User: How does this antibody Fv sit on its target, a DeoR family transcriptional regulator from Methanobrevibacter?

Target: MKVIYKKYDLNDRQYKLLEILSQNNENIINKEYRELFGVSRFTAARDLRRLVELNLIQKYEISGKEVIYSIK

Starting design: VH: QVQLQQSGTELKKPGASVKISCKATGYDIEDYDIEWIKQRPGHGLEWIGEIDPEEGETNYNENFKGKATFTANTSSNTVYMQLSSLTSEDSAVYYCARKTETGIIDYWGQGTLVTVSA VL: DIVMTQSQKFMSTSVGDRVSVTCKASQNVYKSVAWYQEKPGQSPKTLIYSASNRLSGVPDRFTGSASGTDFTLTITNVQSEDLAEYFCQQDLGEVYTFGGGTKLEIK

Predicted starting complex, target first:
Amino acid sequence: MKVIYKKYDLNDRQYKLLEILSQNNENIINKEYRELFGVSRFTAARDLRRLVELNLIQKYEISGKEVIYSIK
Amino acid sequence: QVQLQQSGTELKKPGASVKISCKATGYDIEDYDIEWIKQRPGHGLEWIGEIDPEEGETNYNENFKGKATFTANTSSNTVYMQLSSLTSEDSAVYYCARKTETGIIDYWGQGTLVTVSA
Amino acid sequence: DIVMTQSQKFMSTSVGDRVSVTCKASQNVYKSVAWYQEKPGQSPKTLIYSASNRLSGVPDRFTGSASGTDFTLTITNVQSEDLAEYFCQQDLGEVYTFGGGTKLEIK
Repeated sequence: MKVIYKKYDLNDRQYKLLEILSQNNENIINKEYRELFGVSRFTAARDLRRLVELNLIQKYEISGKEVIYSIK
Repeated sequence: QVQLQQSGTELKKPGASVKISCKATGYDIEDYDIEWIKQRPGHGLEWIGEIDPEEGETNYNENFKGKATFTANTSSNTVYMQLSSLTSEDSAVYYCARKTETGIIDYWGQGTLVTVSA
Repeated sequence: DIVMTQSQKFMSTSVGDRVSVTCKASQNVYKSVAWYQEKPGQSPKTLIYSASNRLSGVPDRFTGSASGTDFTLTITNVQSEDLAEYFCQQDLGEVYTFGGGTKLEIK
């Protein structure tokens, strides 16, 4: 898993998230990401946005600050 | 319709502090983040940091920790940046800007000129 | 920090021309680049986000593109109101950084 993503220069949180979403958990929101990794809302948003831009996850916007993320 | 209105020009002496306001109209500040950006002639644009006005969470560029402090008053739909212990290096135009959850800066304030001189 | 380099500080062009403003990132920033326009006496305005997406209301004569760590803002059919300074910015890193700016002058 980690070797496949090596070319993207992802941080450890992002690698772990992709592993989790690939195995069992198909969706995540910013709050759950923060709870998993103990990071700020800003850090979570940046981590998740980068994964979307890389086409590794996709987003669904429910409201202004409410965005759901899932594995592609 | 979305507008960020900043407070006016500030003339300060070294060692003083200044508090710049950024009042939002046309939307609720709880729904977006606010970025702060410094512009000095010859030094370009420099990111100071950001605030989530809903939760009060802040994130600072390391170069501005201890220099800048962000606060928000959701009742007045206004965010603030305080600059402490002013020096001539703090003379600049300061901007607030609105950022979406997904990272897009879509509206900028008009800027606030701060001049620090003895 | 990720350094964004705009090697051309000044560019001069004429109405109707095509001009390209370039920006190079010091490391891979994927598509995490924005472009801003600052006209004389005005605050910056966002033109492009995520390397190539125009913000709503930006004329389609402004086009963003990317090749590796090289980013380009292309302005076709240049208009007199395009007199401005143009900045690239990366928003991938923990610290957002801007290019030094390119001043576009219209003859």

Model: Every structure and binding verdict here comes from prediction, not measurement. Numbering is sequential along each chain; binder residues carry VH or VL, and all others are the target's.

VH D33 and VH D52 form salt bridges with R41 and lie against F42, while VH E50 pairs with R46. VL D91 pairs with R49, VL S32 and VL S50 hydrogen-bond to E53, and VL Y30 rests against Y8, R50 and L54. This design is our first reference.

User: Should VH D33->G/VH D52->W go into affinity maturation?

Model: No; the pair seems to undermine predicted binding. Glycine makes no lasting contact, and tryptophan covers R41 and F42 without the aspartate's salt bridges to R41 and K65. VH E54 picks up R41, but apparently cannot replace both acids.

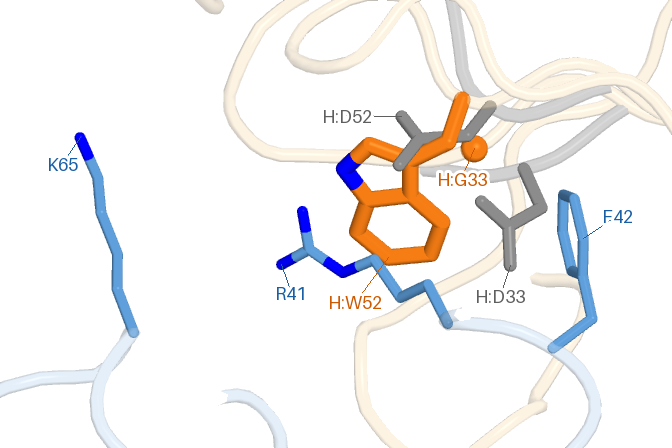
VH D33->G/VH D52->W beside R41, F42 and K65, with old side chains gray, new ones orange and target residues blue. Throughout, dashed lines are the polar contacts of just the one model drawn; some don't hold up in repeat predictions, and the text doesn't count them.

User: Does the VL Y30->L/VL L92->M variant bind less well than the reference?

Model: No, it is predicted to bind about as well. Leucine at VL 30 gives up the hydrogen bonds to Y8 and R50 but touches E53 and L54, and methionine keeps VL 92 against R50. Those bonds look dispensable. A tie leaves the reference unchanged.

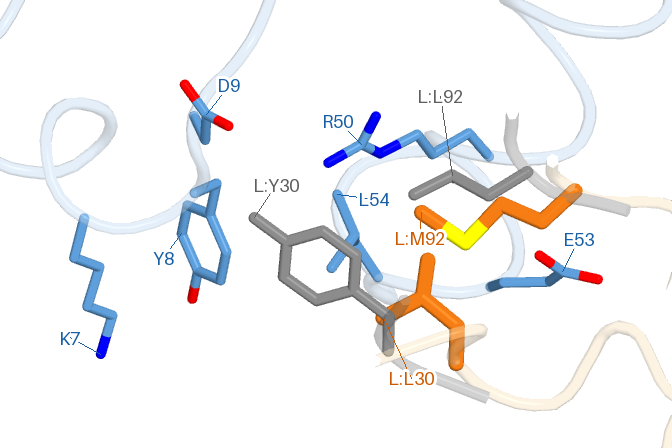
VL Y30->L/VL L92->M with Y8, R50, E53 and L54.

User: If we make VH I51->L, do we lose affinity?

Model: No, predicted affinity is kept. Both side chains only graze F42, so this conservative mutation changes little at the interface.

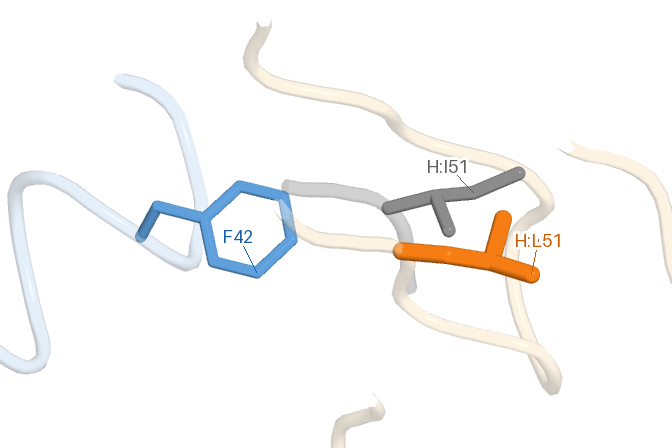
VH I51->L near F42.

User: What is your best estimate for VH N59->L/VL Y30->F: stronger, weaker or preserved binding?

Model: Weaker, by this prediction. In the reference, VH N59 meets F42 and VL Y30 hydrogen-bonds to Y8 and R50. Both mutations remove polar groups, but the variant cannot be placed reliably, so the cause stays open.

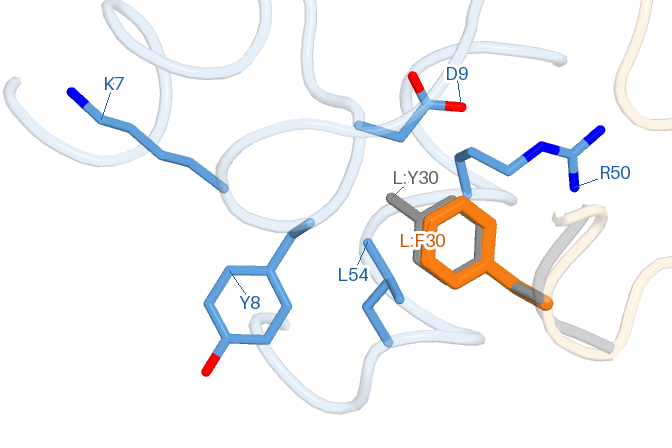
VL Y30->F with Y8, R50 and L54.

User: Evaluate VH E57->Q/VH N59->H against the reference.

Model: It probably matches the reference in computed binding. Glutamine keeps the hydrogen bond to the R41 backbone, though it loses contact with S40 and F42, and histidine takes over asparagine's place against F42. The charge at VH 57 seems unnecessary here.

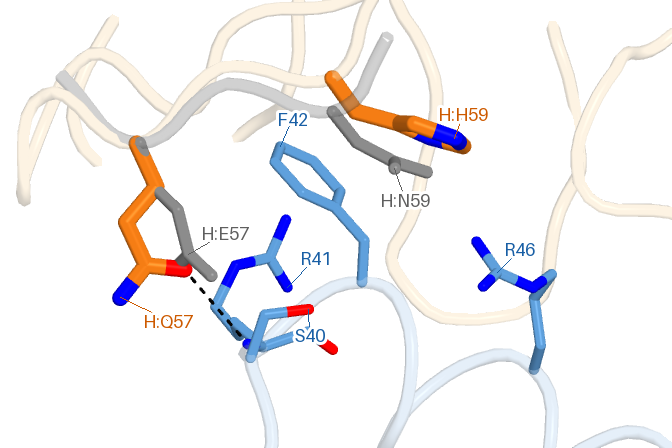
VH E57->Q/VH N59->H with S40, R41, F42 and R46.

User: Does VH Y32->L/VH T58->N compromise binding?

Model: Yes, it is predicted to. VH Y32 only brushes K65, as VH T58 does F42, and the variant has no dependable placement. The contacts do not explain this loss.

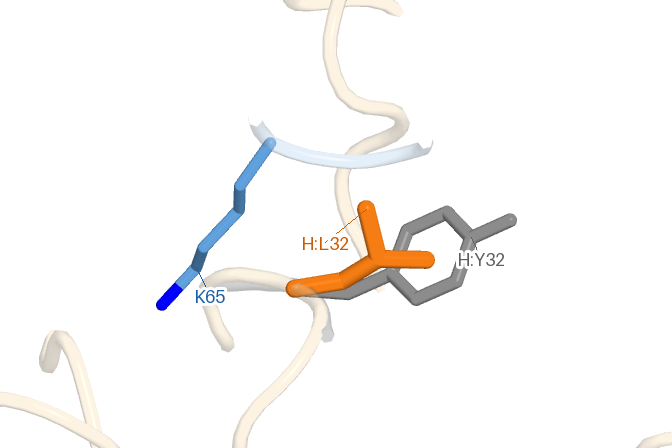
VH Y32->L near K65, overlaid on the earlier design's pose.

User: Should VH G103->P/VL G93->S be taken forward?

Model: No; it seems to weaken modelled binding. Proline gains contact with R49, but VL 93 loses its backbone hydrogen bond to R46, and VH D52 slips off F42. Glycine permits unusual backbone shapes, which either loop may need.

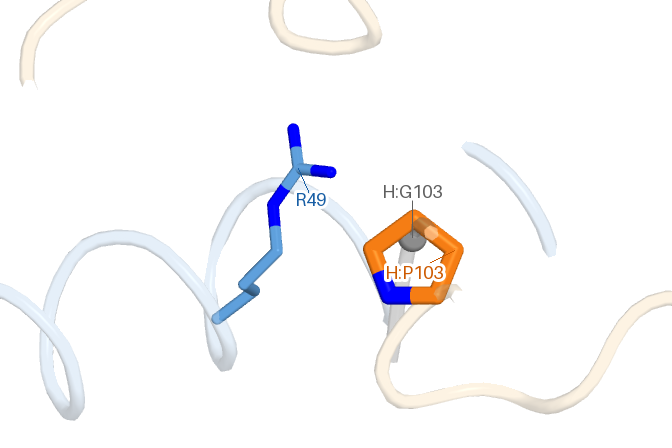
VH G103->P beside R49.

User: Does the VH D33->Y/VH T102->E variant bind less well?

Model: Yes, less well in the prediction, with no trustworthy pose. Tyrosine removes an acid that pairs with R41, and glutamate replaces a threonine lying against K59. The lost salt bridge is a plausible cause, as in the first round, though neither round isolates it.

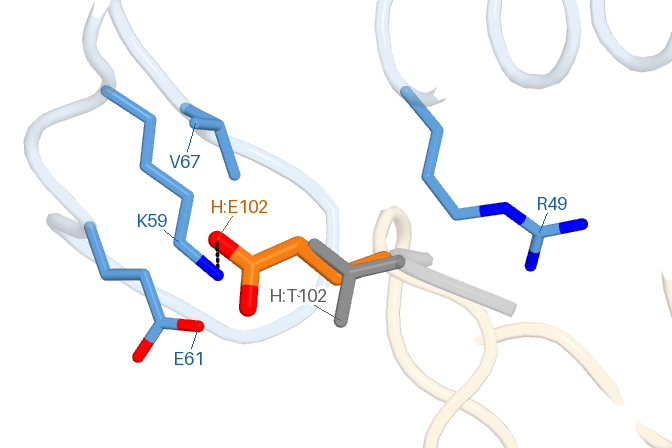
VH T102->E with R49, K59, E61 and V67.

User: If we make VH D52->E/VL E94->W, do we lose affinity?

Model: Yes, predicted affinity falls sharply. In the reference, VH D52 bridges R41 and K65, and the VL E94 backbone bonds to R46. A longer acid or a bulky ring may not fit, but the variant's pose is too uncertain to tell.

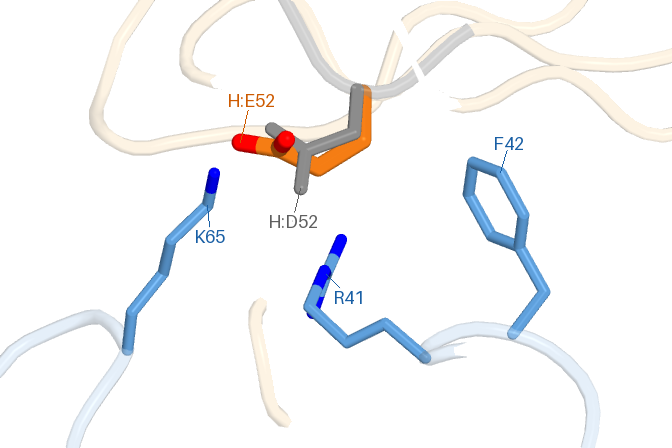
VH D52->E with R41, F42 and K65, overlaid on the earlier design's pose.

User: Would you estimate that VH E50->W/VL Y96->D strengthens, weakens or preserves binding?

Model: Weakens, by this estimate. Both original residues hold R46, VH E50 through a salt bridge and VL Y96 through packing and a hydrogen bond. Replacing them together may disrupt that site, although no clear binding mode emerges.

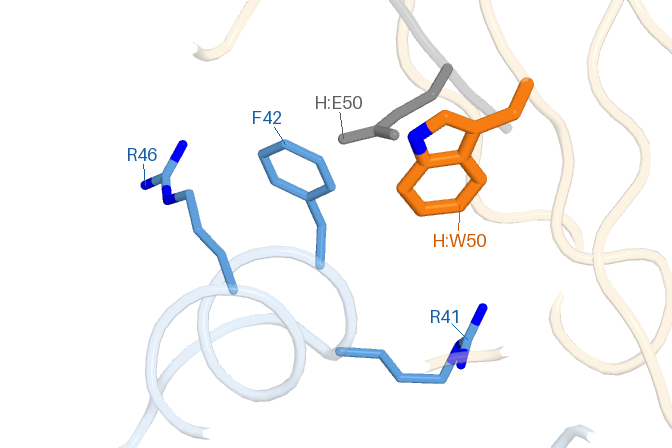
VH E50->W with R41, F42 and R46.

User: How does VH E54->Q/VL S50->R compare with the reference?

Model: It probably underperforms in computed binding. Glutamine loses the salt bridge to K65. Arginine lies against E53 without forming one, and serine's hydrogen bond is gone. Opposite charges placed close together do not necessarily pair.

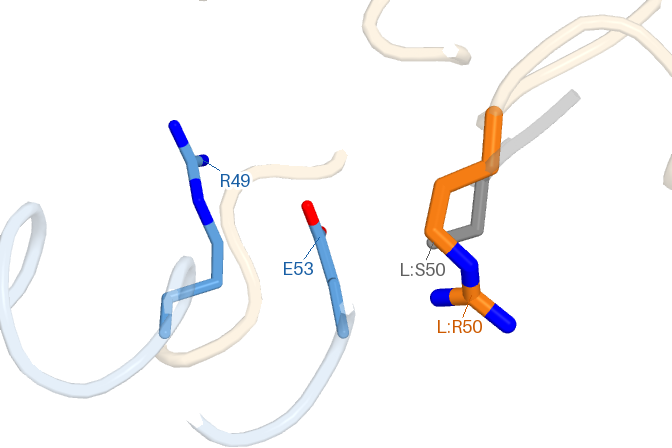
VL S50->R with R49 and E53.

User: Does VL L92->Y/VL Y96->D compromise binding?

Model: No, it is a predicted improvement and becomes the reference. Tyrosine keeps VL 92 against R50. Aspartate at VL 96 makes no stable contact, giving up R46, which VL E94 now leans on. These contacts do not clearly explain the gain, though extra negative charge may suit this arginine-rich surface. The same aspartate fares worse alongside VH E50->W, so a losing pair need not condemn both members.

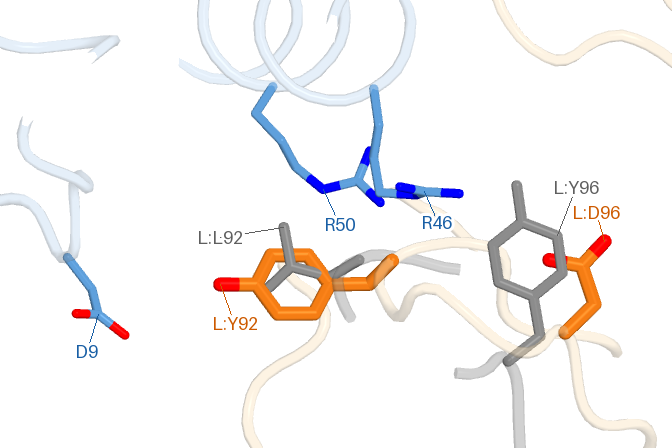
VL L92->Y/VL Y96->D with D9, R46 and R50.

User: Should VH K99->F/VH E101->L go into affinity maturation?

Model: Yes; it seems to boost predicted binding, and both mutations join the reference. The lysine sits near the like-charged R49, whereas phenylalanine settles against F42 and R46. Leucine trades glutamate's polar bonds, including those to N30 and R41, for packing against those two residues. VH E35 also gains a salt bridge to R46, while several bonds to K65 disappear. Less repulsion and more nonpolar contact probably help, but neither mutation is tested alone.

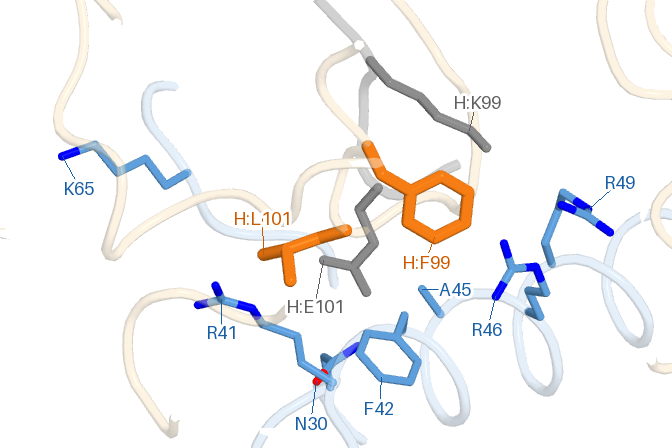
VH K99->F/VH E101->L with N30, R41, F42, R46 and R49.

User: Does the VH I51->P variant bind less well than this reference?

Model: Yes, far less well by prediction, and it finds no convincing pose. VH I51 hardly reaches F42 and tolerates leucine, so proline probably distorts the backbone between VH E50 and VH D52, which both engage the target.

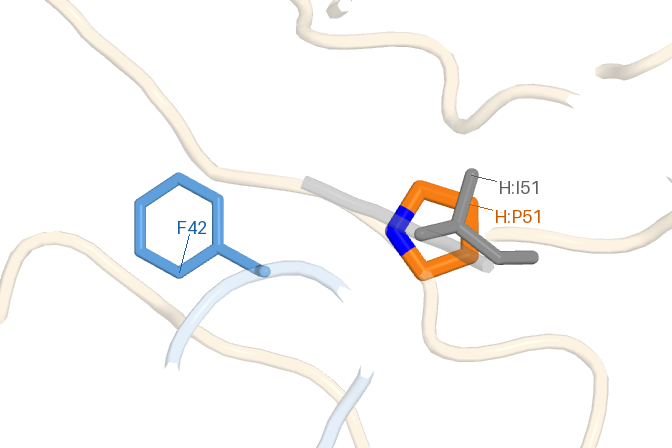
VH I51->P near F42.

User: If we make VH D33->N, do we lose affinity?

Model: Yes, expected affinity falls. Asparagine still nestles against R41 and F42, but the R41 salt bridge becomes a hydrogen bond, and the bond to the F42 backbone is lost. Since the shape barely changes, the charge itself probably matters, consistent with the glycine and tyrosine rounds.

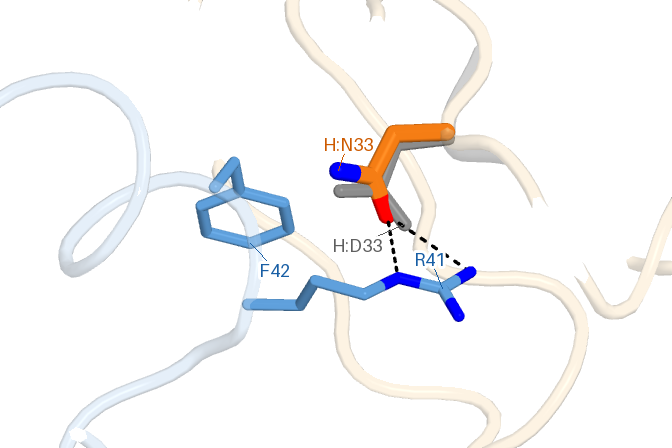
VH D33->N with R41 and F42.

User: What is your best estimate for VH L101->D/VL K31->N?

Model: It greatly weakens binding, by this prediction. The mutations replace a leucine touching N30 and R41 and a lysine touching E53. Burying a short acid could be costly, but without a reliable pose either mutation could be responsible.

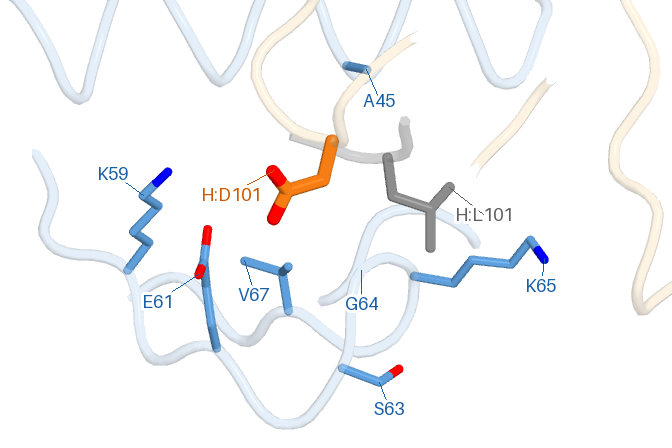
VH L101->D with A45, K59, E61, K65 and V67.

User: Evaluate how VL Y30->N affects this binder.

Model: It probably outperforms the reference in modelled binding, and replaces it. Tyrosine at this stage touches D9 and L54. Asparagine keeps L54, and VL Y92 now reaches D9. The smaller residue may make room for VL Y92, which the earlier leucine and phenylalanine variants lack.

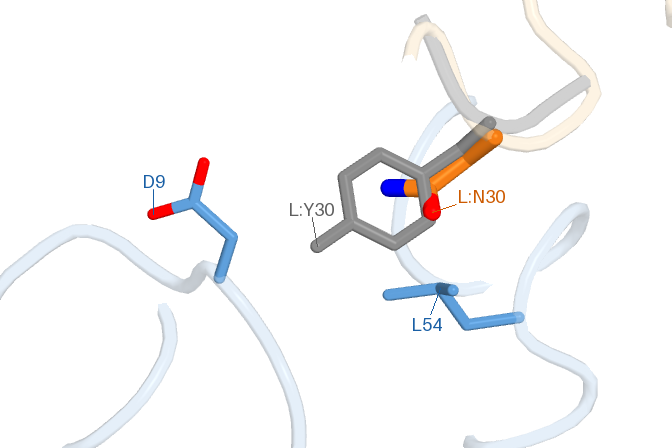
VL Y30->N with D9 and L54.

User: Does VH L101->V/VL G93->T compromise binding?

Model: Yes, severely in the prediction. In the reference, VH L101 lies against N30 and R41, while VL G93 only skims R50. Both replacements branch close to the backbone and may strain their loops, but there is no dependable pose to confirm that.

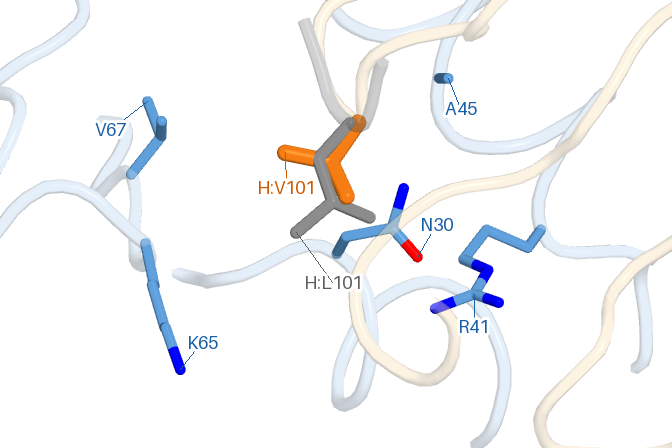
VH L101->V with N30, R41, A45, K65 and V67.

User: Which design comes out best, and what does this target want?

Model: The best carries VH K99->F/VH E101->L/VL Y30->N/VL L92->Y/VL Y96->D. It is predicted to bind far better than the start, with a confidently modelled interface.

Final design: VH: QVQLQQSGTELKKPGASVKISCKATGYDIEDYDIEWIKQRPGHGLEWIGEIDPEEGETNYNENFKGKATFTANTSSNTVYMQLSSLTSEDSAVYYCARFTLTGIIDYWGQGTLVTVSA VL: DIVMTQSQKFMSTSVGDRVSVTCKASQNVNKSVAWYQEKPGQSPKTLIYSASNRLSGVPDRFTGSASGTDFTLTITNVQSEDLAEYFCQQDYGEVDTFGGGTKLEIK

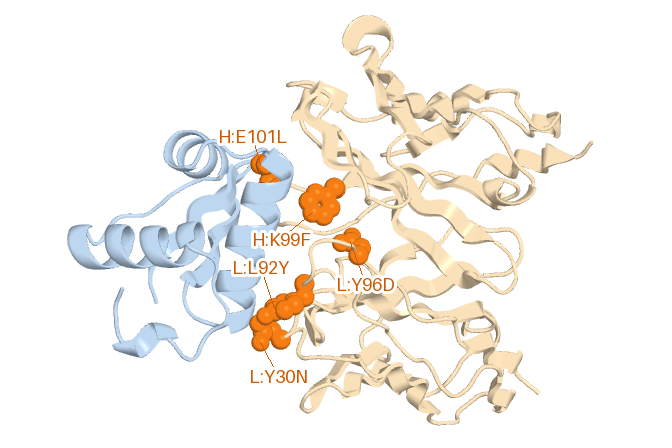
The final complex, with the target pale blue, the binder pale orange and side chains that differ from the start as orange spheres.

The predictions favor acids facing the target's arginines. In the final model, VH D33, VH D52 and VH E54 pair with R41, and the evidence for needing charge is clearest at VH 33. VH E35, VH E50 and now VL D96 pair with R46, while VL D91 reaches R46, R49 and R50.

Among those charges, they favor the nonpolar pair VH F99 and VH L101, covering F42, R46, N30 and R41. At the edge, they favor a compact asparagine at VL 30 by L54, with VL Y92 bonding to D9 and small hydroxyl side chains at VL 32 and VL 50 meeting E53.

They argue against neutralizing VH D33 or putting proline at VH 51. With less certainty, because the evidence comes from paired mutations, they also disfavor lysine at VH 99, aspartate or valine at VH 101, and replacing VH E50, VH D52 or the loop glycines VH G103 and VL G93.